# Nanobody mutations against a polymerase beta nucleotidyltransferase domain

The target is a polymerase beta nucleotidyltransferase domain-containing protein from Campylobacterota: MRLQRSEIDIIKSTLHEIIDDAKIFLFGSRTDDTKKGGDIDLFVQTRKSITLKDELKILSRMELRGIGRKIDLIIQTPQTPPQKLFETILKEGILL

The starting binder is a 125-residue nanobody: QVQLVETGGGLVQTGGSLRLSCKASGRTDDSAIMGWFRQAPGKERDFVAKIGSSGGGTTYADSVKGRFTISRDNASNMVYLLMNNLKPEDTAVYYCAARSPYTRNDDSPAYYRYWGQGTQVTVSS

This is the structural model for those sequences.
């Protein structure tokens, strides 16, 4: 896992403030550190409807609370069309 | 709630043109990125084009550059895709979609929250 414990704590607490039923997965290839950007790749499953404003709140709070890396956030709700990427993340991702 | 409704699909001959329209209704984020995707039978949704909310750059899939033009009219909450010089390979269901501008700028459909029902475009030889 490529996250420090402090980063994990910020991610989990911040997401759960807005999406209290969130299941949070860390994903990305083993070679992510060799790519430009070095983003934190997060996949969130929820049964709640999430607005674009909710996404902004989540991302801005994480940044303000000390996440210095860019966050790549994918949110699956019941209205989200199925995609093969989600299956891969659920099989290979790390549940936080 | 945001609802997206596409219109303007249809049957057109190779070399022809179509303009797709997407009406966004309900409360949309003022800064939302709007995009077009397409899906051929048995395939995943492929990125076509996207446009930022205000002065943001347009981005096109390589396969449509120079032929397709995305535009938006925020006063009417409309997004358009002008498709020129259509080819049989452009045959697909075309979807309008919306996403947050606050995450990684990626062309994957995974980053789009809201989707329309789609409109069929068929390009005959």
């Amino acid at each position: 896992m490529r996250l420090q414990r402090s980063e994990i704590d910020i991610i989990k607490s911040t997401l759960h403030e807005i999406i209290d039923d969130a299941k949070i997965f860390l994903f990305g290839s083993r070679t992510d550190d060799t790519k430009k950007g070095g983003d934190i790749d997060l996949f969130v499953q929820t049964r709640k409807s999430i607005t674009l404003k909710d996404e902004l709140k989540i991302l801005s709070r994480m940044e303000l609370r000390g996440i210095g890396r860019k966050i790549d956030l994918i949110i699956q709700t019941p209205q989200t069309p199925p995609q093969k990427l989600f299956e891969t993340i659920l099989k290979e991702g790390i549940l936080l | 709630q945001v609802q997206l409704v596409e219109t303007g699909g249809g049957l057109v001959q190779t070399g022809g043109s179509l303009r797709l329209s997407c009406k966004a209704s309900g409360r949309t984020d003022d800064s939302a990125i709007m995009g077009w995707f397409r899906q051929a039978p048995g395939k995943e949704r492929d990125f076509v084009a996207k446009i930022g909310s205000s002065g943001g750059g347009t981005t096109y899939a390589d396969s449509v550059k120079g032929r397709f033009t995305i535009s938006r009219d925020n006063a009417s909450n409309m997004v358009y895709l002008l498709m020129n010089n259509l080819k049989p390979e452009d045959t697909a269901v075309y979807y309008c979609a919306a996403r947050s501008p606050y995450t990684r700028n990626d062309d994957s459909p995974a980053y789009y929250r809201y989707w329309g029902q789609g409109t069929q475009v068929t390009v005959s030889s």

The target site combines a helical face bearing L52, E55, L56 and L59, a strand spanning I71 to I75, a loop including Q79 to Q83, and a hydrophobic helical patch of L85, F86 and I89. The nanobody approaches mainly through CDR3. Numbering is sequential along each chain and follows no antibody scheme.

All complexes here are modeled, and the binding outcomes drawn from them are predictions, not measurements. Each variant is built from and compared with the template, the best binder so far.

## CDR1 and CDR3 along the helix and strand

What does R99F/S100N/A110I do to the starting binder?

Result: It is predicted to diminish binding. In the template, R99 grazes target L52, S100 meets target E55, and A110 rests against target I74 and F86. The variant has no reliable modeled placement, so contacts cannot identify which CDR3 mutation is responsible.

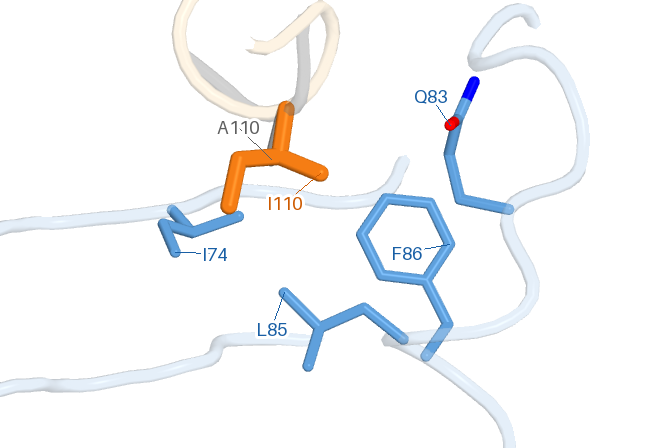
A110I is shown with the old side chain gray, the new one orange, and target I74, Q83, L85 and F86 blue. Each close-up shows one of several predicted models, with close polar atoms joined by dashes; a bond that most other predictions lack is treated as absent in the text.

How does A32I in CDR1 fare?

Result: Predicted binding is essentially unchanged, and the template stays. Isoleucine lies against target L52, which alanine only brushes, but the added hydrophobic contact brings no clear benefit.

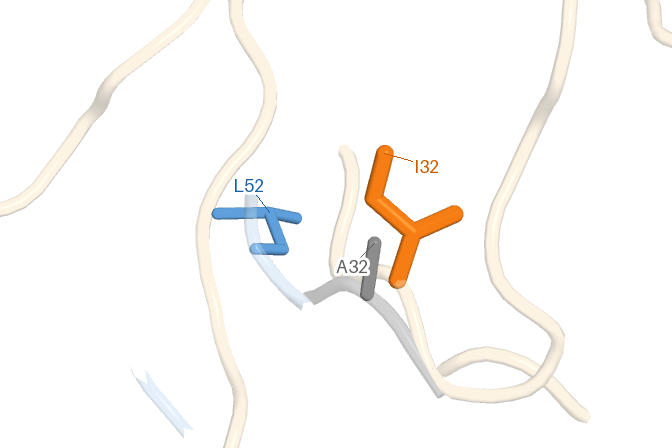
A32I is shown beside target L52.

What follows from R27K/Y111F?

Result: Predicted binding holds level, and neither mutation is kept. CDR1 position 27 makes no lasting contact either way. F111 still touches target D72 and I74 but lacks tyrosine's hydrogen bond to the former, suggesting that the hydroxyl is dispensable.

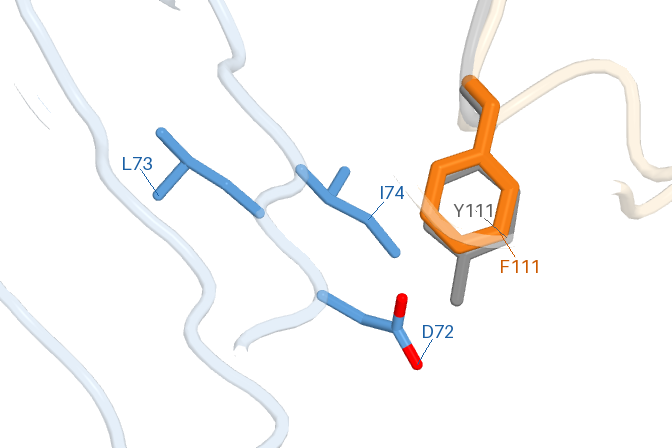
Y111F is shown with target D72, L73 and I74.

How does Y102S/R113G affect CDR3?

Result: The pair brings a predicted loss. The template's Y102 covers target L56, while R113 lies against target L52 and I75 and forms a salt bridge with target E55. Shrinking both plausibly removes these interactions, although the variant's pose is uncertain.

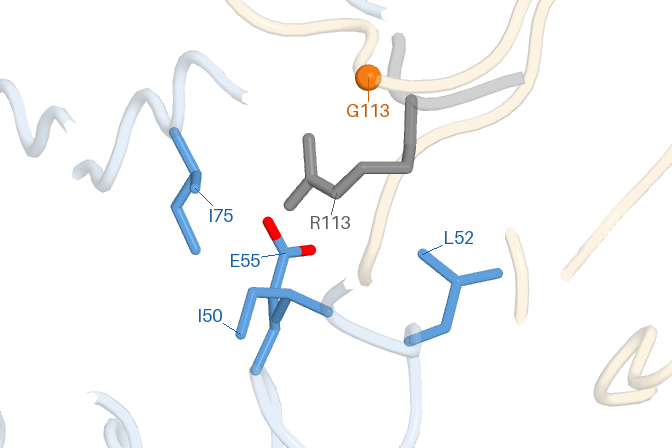
R113G is shown with target I50, L52, E55 and I75.

What about R99I alone?

Result: This mutation is predicted to diminish binding, and no dependable complex emerges. R99's faint contact with target L52 hardly explains that; the arginine may instead support the shape of CDR3.

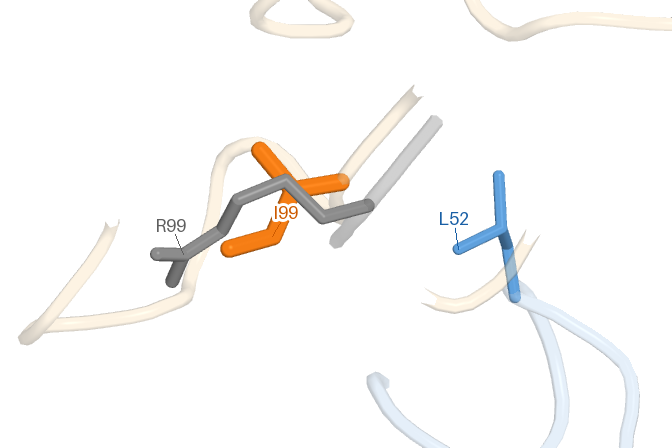
R99I is shown near target L52.

## Around target D72

What happens with R27G/R104L/Y114K?

Result: There is a predicted loss, with no trustworthy pose. Leucine cannot reproduce R104's salt bridge to target D72, and lysine puts a charge where Y114 meets target L52. Either could matter, as could added flexibility at binder position 27.

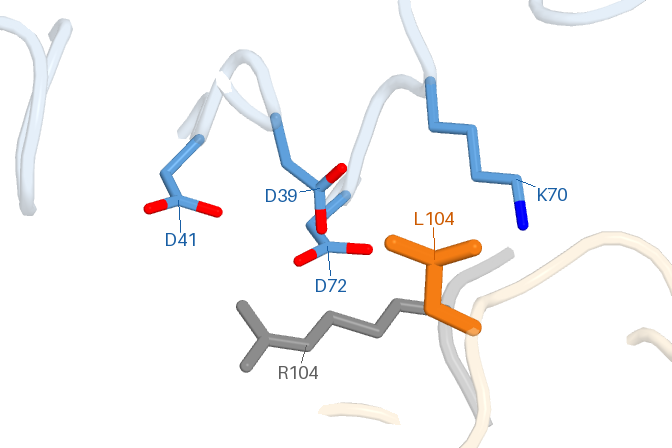
R104L is shown with target D39, D41, K70 and D72.

How does R104K/N105D compare?

Result: It is predicted to boost binding and becomes the template. K104 stays against target D72, with a backbone hydrogen bond replacing the salt bridge, while binder position 105 has no stable contact before or after. Hydrogen bonds also appear from S100 to target E55 and from Y114 to the target I50 backbone. Neither mutation can be credited alone.

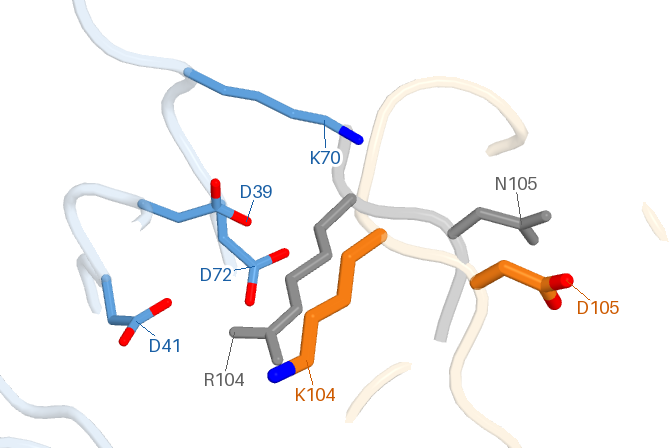
R104K/N105D is shown with target D39, D41, K70 and D72.

What does Y111M do?

Result: A large predicted loss follows. Y111 contacts target I74 and hydrogen-bonds to target D72, whereas the methionine variant cannot be placed with confidence. A flexible hydrophobic chain seems a poor substitute for a flat ring on this strand.

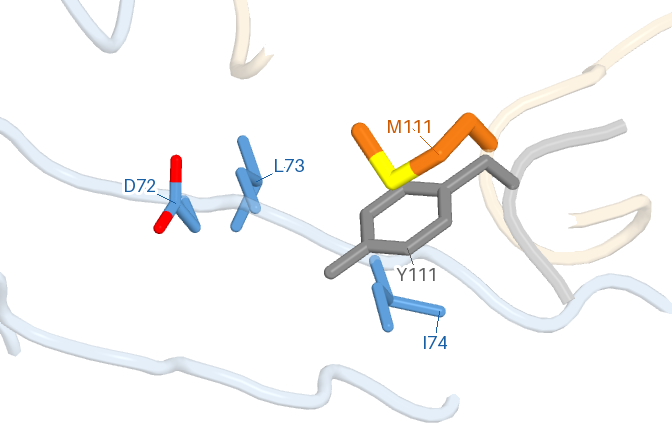
Y111M is shown with target D72, L73 and I74.

## The rim of the site

What is the effect of D29E in CDR1?

Result: Predicted binding is about the same, so D29 stays. The longer glutamate keeps contact with target L52 and reaches target K53, but Y114's hydrogen bond to the target I50 backbone disappears.

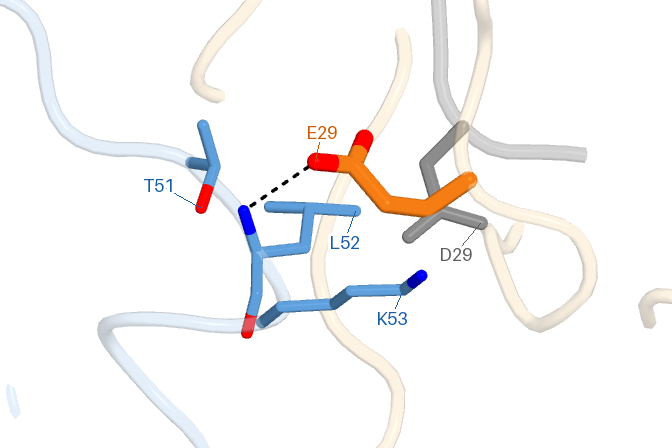
D29E is shown with target T51, L52 and K53.

How does P101R/P109Y fare?

Result: The pair is predicted to diminish binding. Y109 extends proline's contact with target Q83 to target P81 and P82, hydrogen-bonding to the latter's backbone. However, R101 gives up proline's contact with target L52, and S100 and Y114 lose their hydrogen bonds. Replacing two rigid prolines may also loosen CDR3.

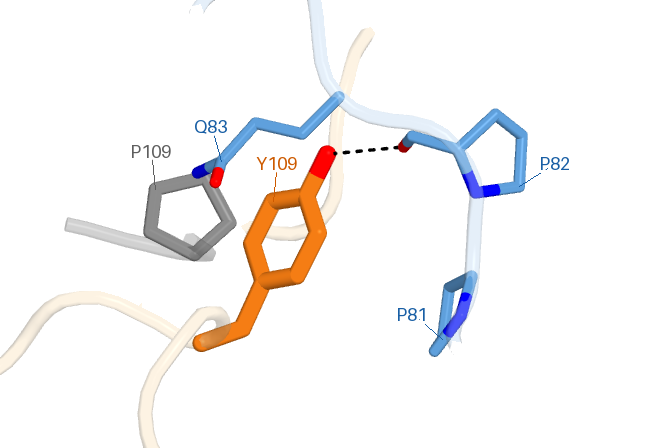
P109Y is shown with target P81, P82 and Q83.

## The strand and neighboring hydrophobic patch

What follows from Y111V?

Result: Valine gives a predicted loss. Where tyrosine reaches target D72 and I74, the short, branched side chain maintains no contact, again suggesting a need for the ring.

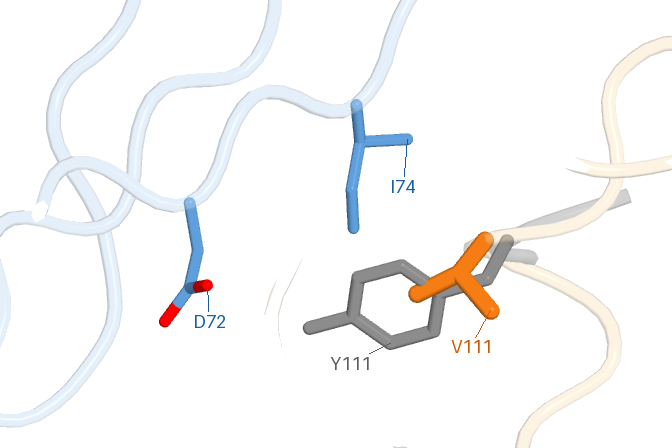
Y111V is shown with target D72 and I74.

What does G57S/D106S/A110L do?

Result: A predicted gain makes this the new template. L110 retains alanine's contacts with target Q83, L85 and F86 and adds target I74 and I89. Binder positions 57, in CDR2, and 106 have no persistent contact before or after. Elsewhere, Y102 reaches target L59, and K104 forms a salt bridge with target D72 as Y111 releases that residue. Better filling of the hydrophobic patch is a plausible cause, though no variant isolates A110L.

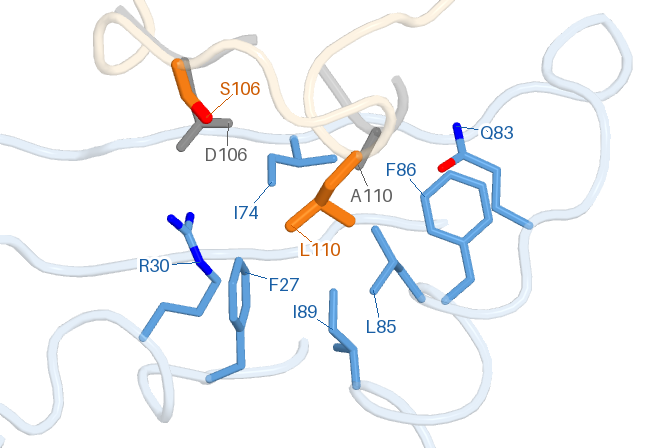
A110L/D106S is shown with target residues including I74, L85, F86 and I89.

How does S100P/T103P/Y111N compare?

Result: It is predicted to diminish binding sharply, leaving the pose unresolved. In the template, S100 hydrogen-bonds to target E55, T103 lies along target D72 and L73, and Y111 covers target I74. The prolines may distort CDR3, and asparagine removes the ring, but these effects cannot be separated.

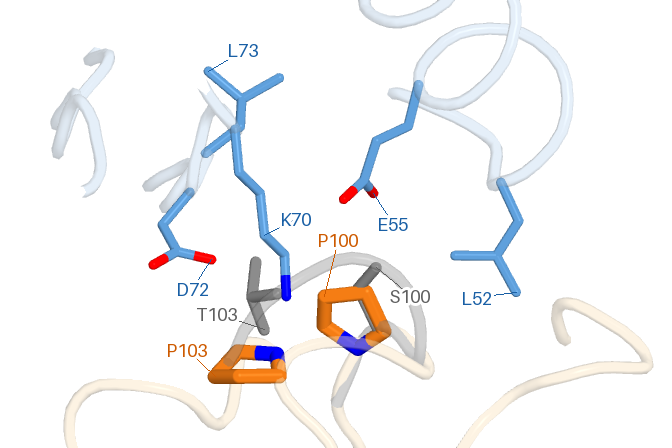
S100P/T103P is laid onto the template's pose beside target L52, E55, K70, D72 and L73.

## The helical face around target L52

What happens with Y114W?

Result: The mutation is predicted to boost binding greatly and is carried forward. In the preceding template Y114 rests on target Q79, whereas W114 settles against target L52. Tyrosine also reaches that leucine in the starting binder, so the advantage may lie in how well the broader indole covers it.

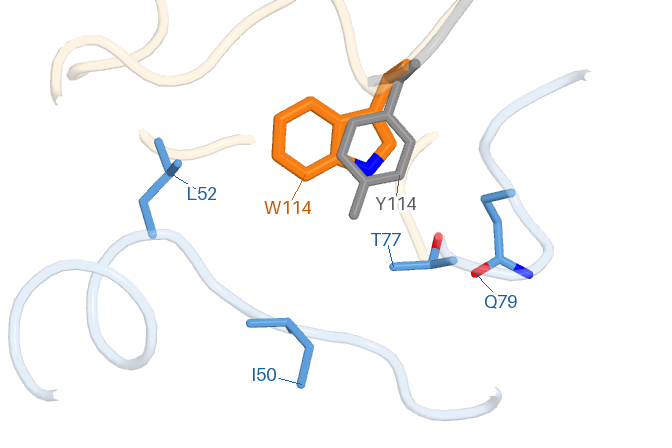
Y114W is shown with target I50, L52, T77 and Q79.

What is the effect of Y102M/Y111Q?

Result: The predicted loss is large. M102 preserves tyrosine's contacts with target L52, E55, L56 and L59, while Q111 trades contact with target I74 for a hydrogen bond to target D72. Binder D29 also leaves target L52. Earlier variants make the missing ring at 111 a likely contributor, without clearing Y102M.

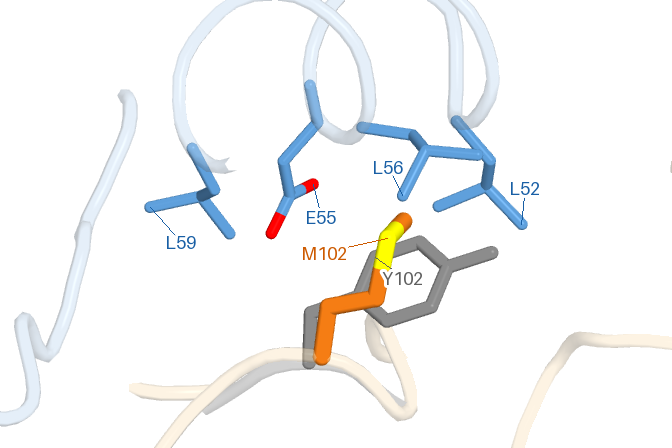
Y102M is shown with target L52, E55, L56 and L59.

How does Y102N/P109L/Y112F fare?

Result: It is predicted to diminish binding substantially. Of tyrosine's helical contacts, N102 retains only target L59, and binder D29 again leaves target L52. L109 leans on target Q83 without proline's backbone hydrogen bond, and binder position 112 remains marginal. Uncovering the helix's leucines is a reasonable but unproven explanation.

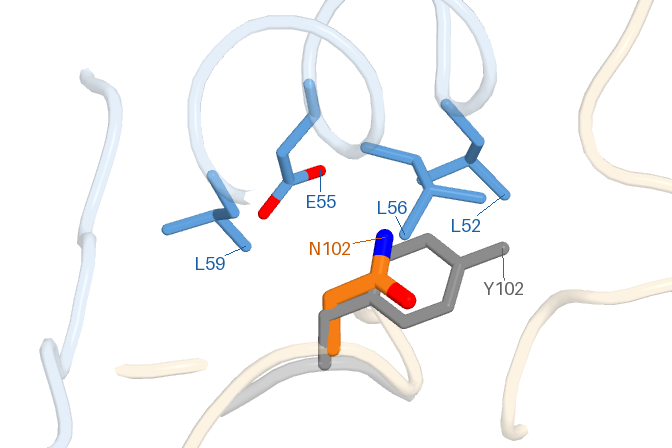
Y102N is shown with target L52, E55, L56 and L59.

## The whole interface

The best design carries G57S/R104K/N105D/D106S/A110L/Y114W, with a confidently modeled interface and a large predicted gain over the start: QVQLVETGGGLVQTGGSLRLSCKASGRTDDSAIMGWFRQAPGKERDFVAKIGSSGGSTTYADSVKGRFTISRDNASNMVYLLMNNLKPEDTAVYYCAARSPYTKDSDSPLYYRWWGQGTQVTVSS

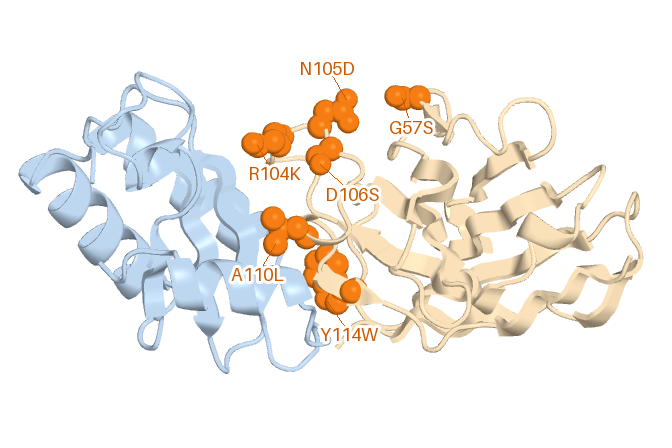
The final complex shows the target in pale blue, the binder in pale orange and the mutated side chains as orange spheres.

The predictions favor a CDR3 that covers the target's hydrophobic surfaces. The clearest preferences are tryptophan at 114 against target L52 and an aromatic ring at 111 against target I74. Combined mutations also point to leucine at 110 beside target I74, L85 and F86, and tyrosine at 102 across the helical leucines.

Polar partners complete the favored interface: a positive side chain at 104 for target D72, and S100 and R113 for target E55. The predictions favor keeping binder R99, P101 and P109, and avoiding nonaromatic residues at 111, small polar residues at 102, and new prolines at 100 and 103, though only the advice on 99 and 111 rests on single mutations.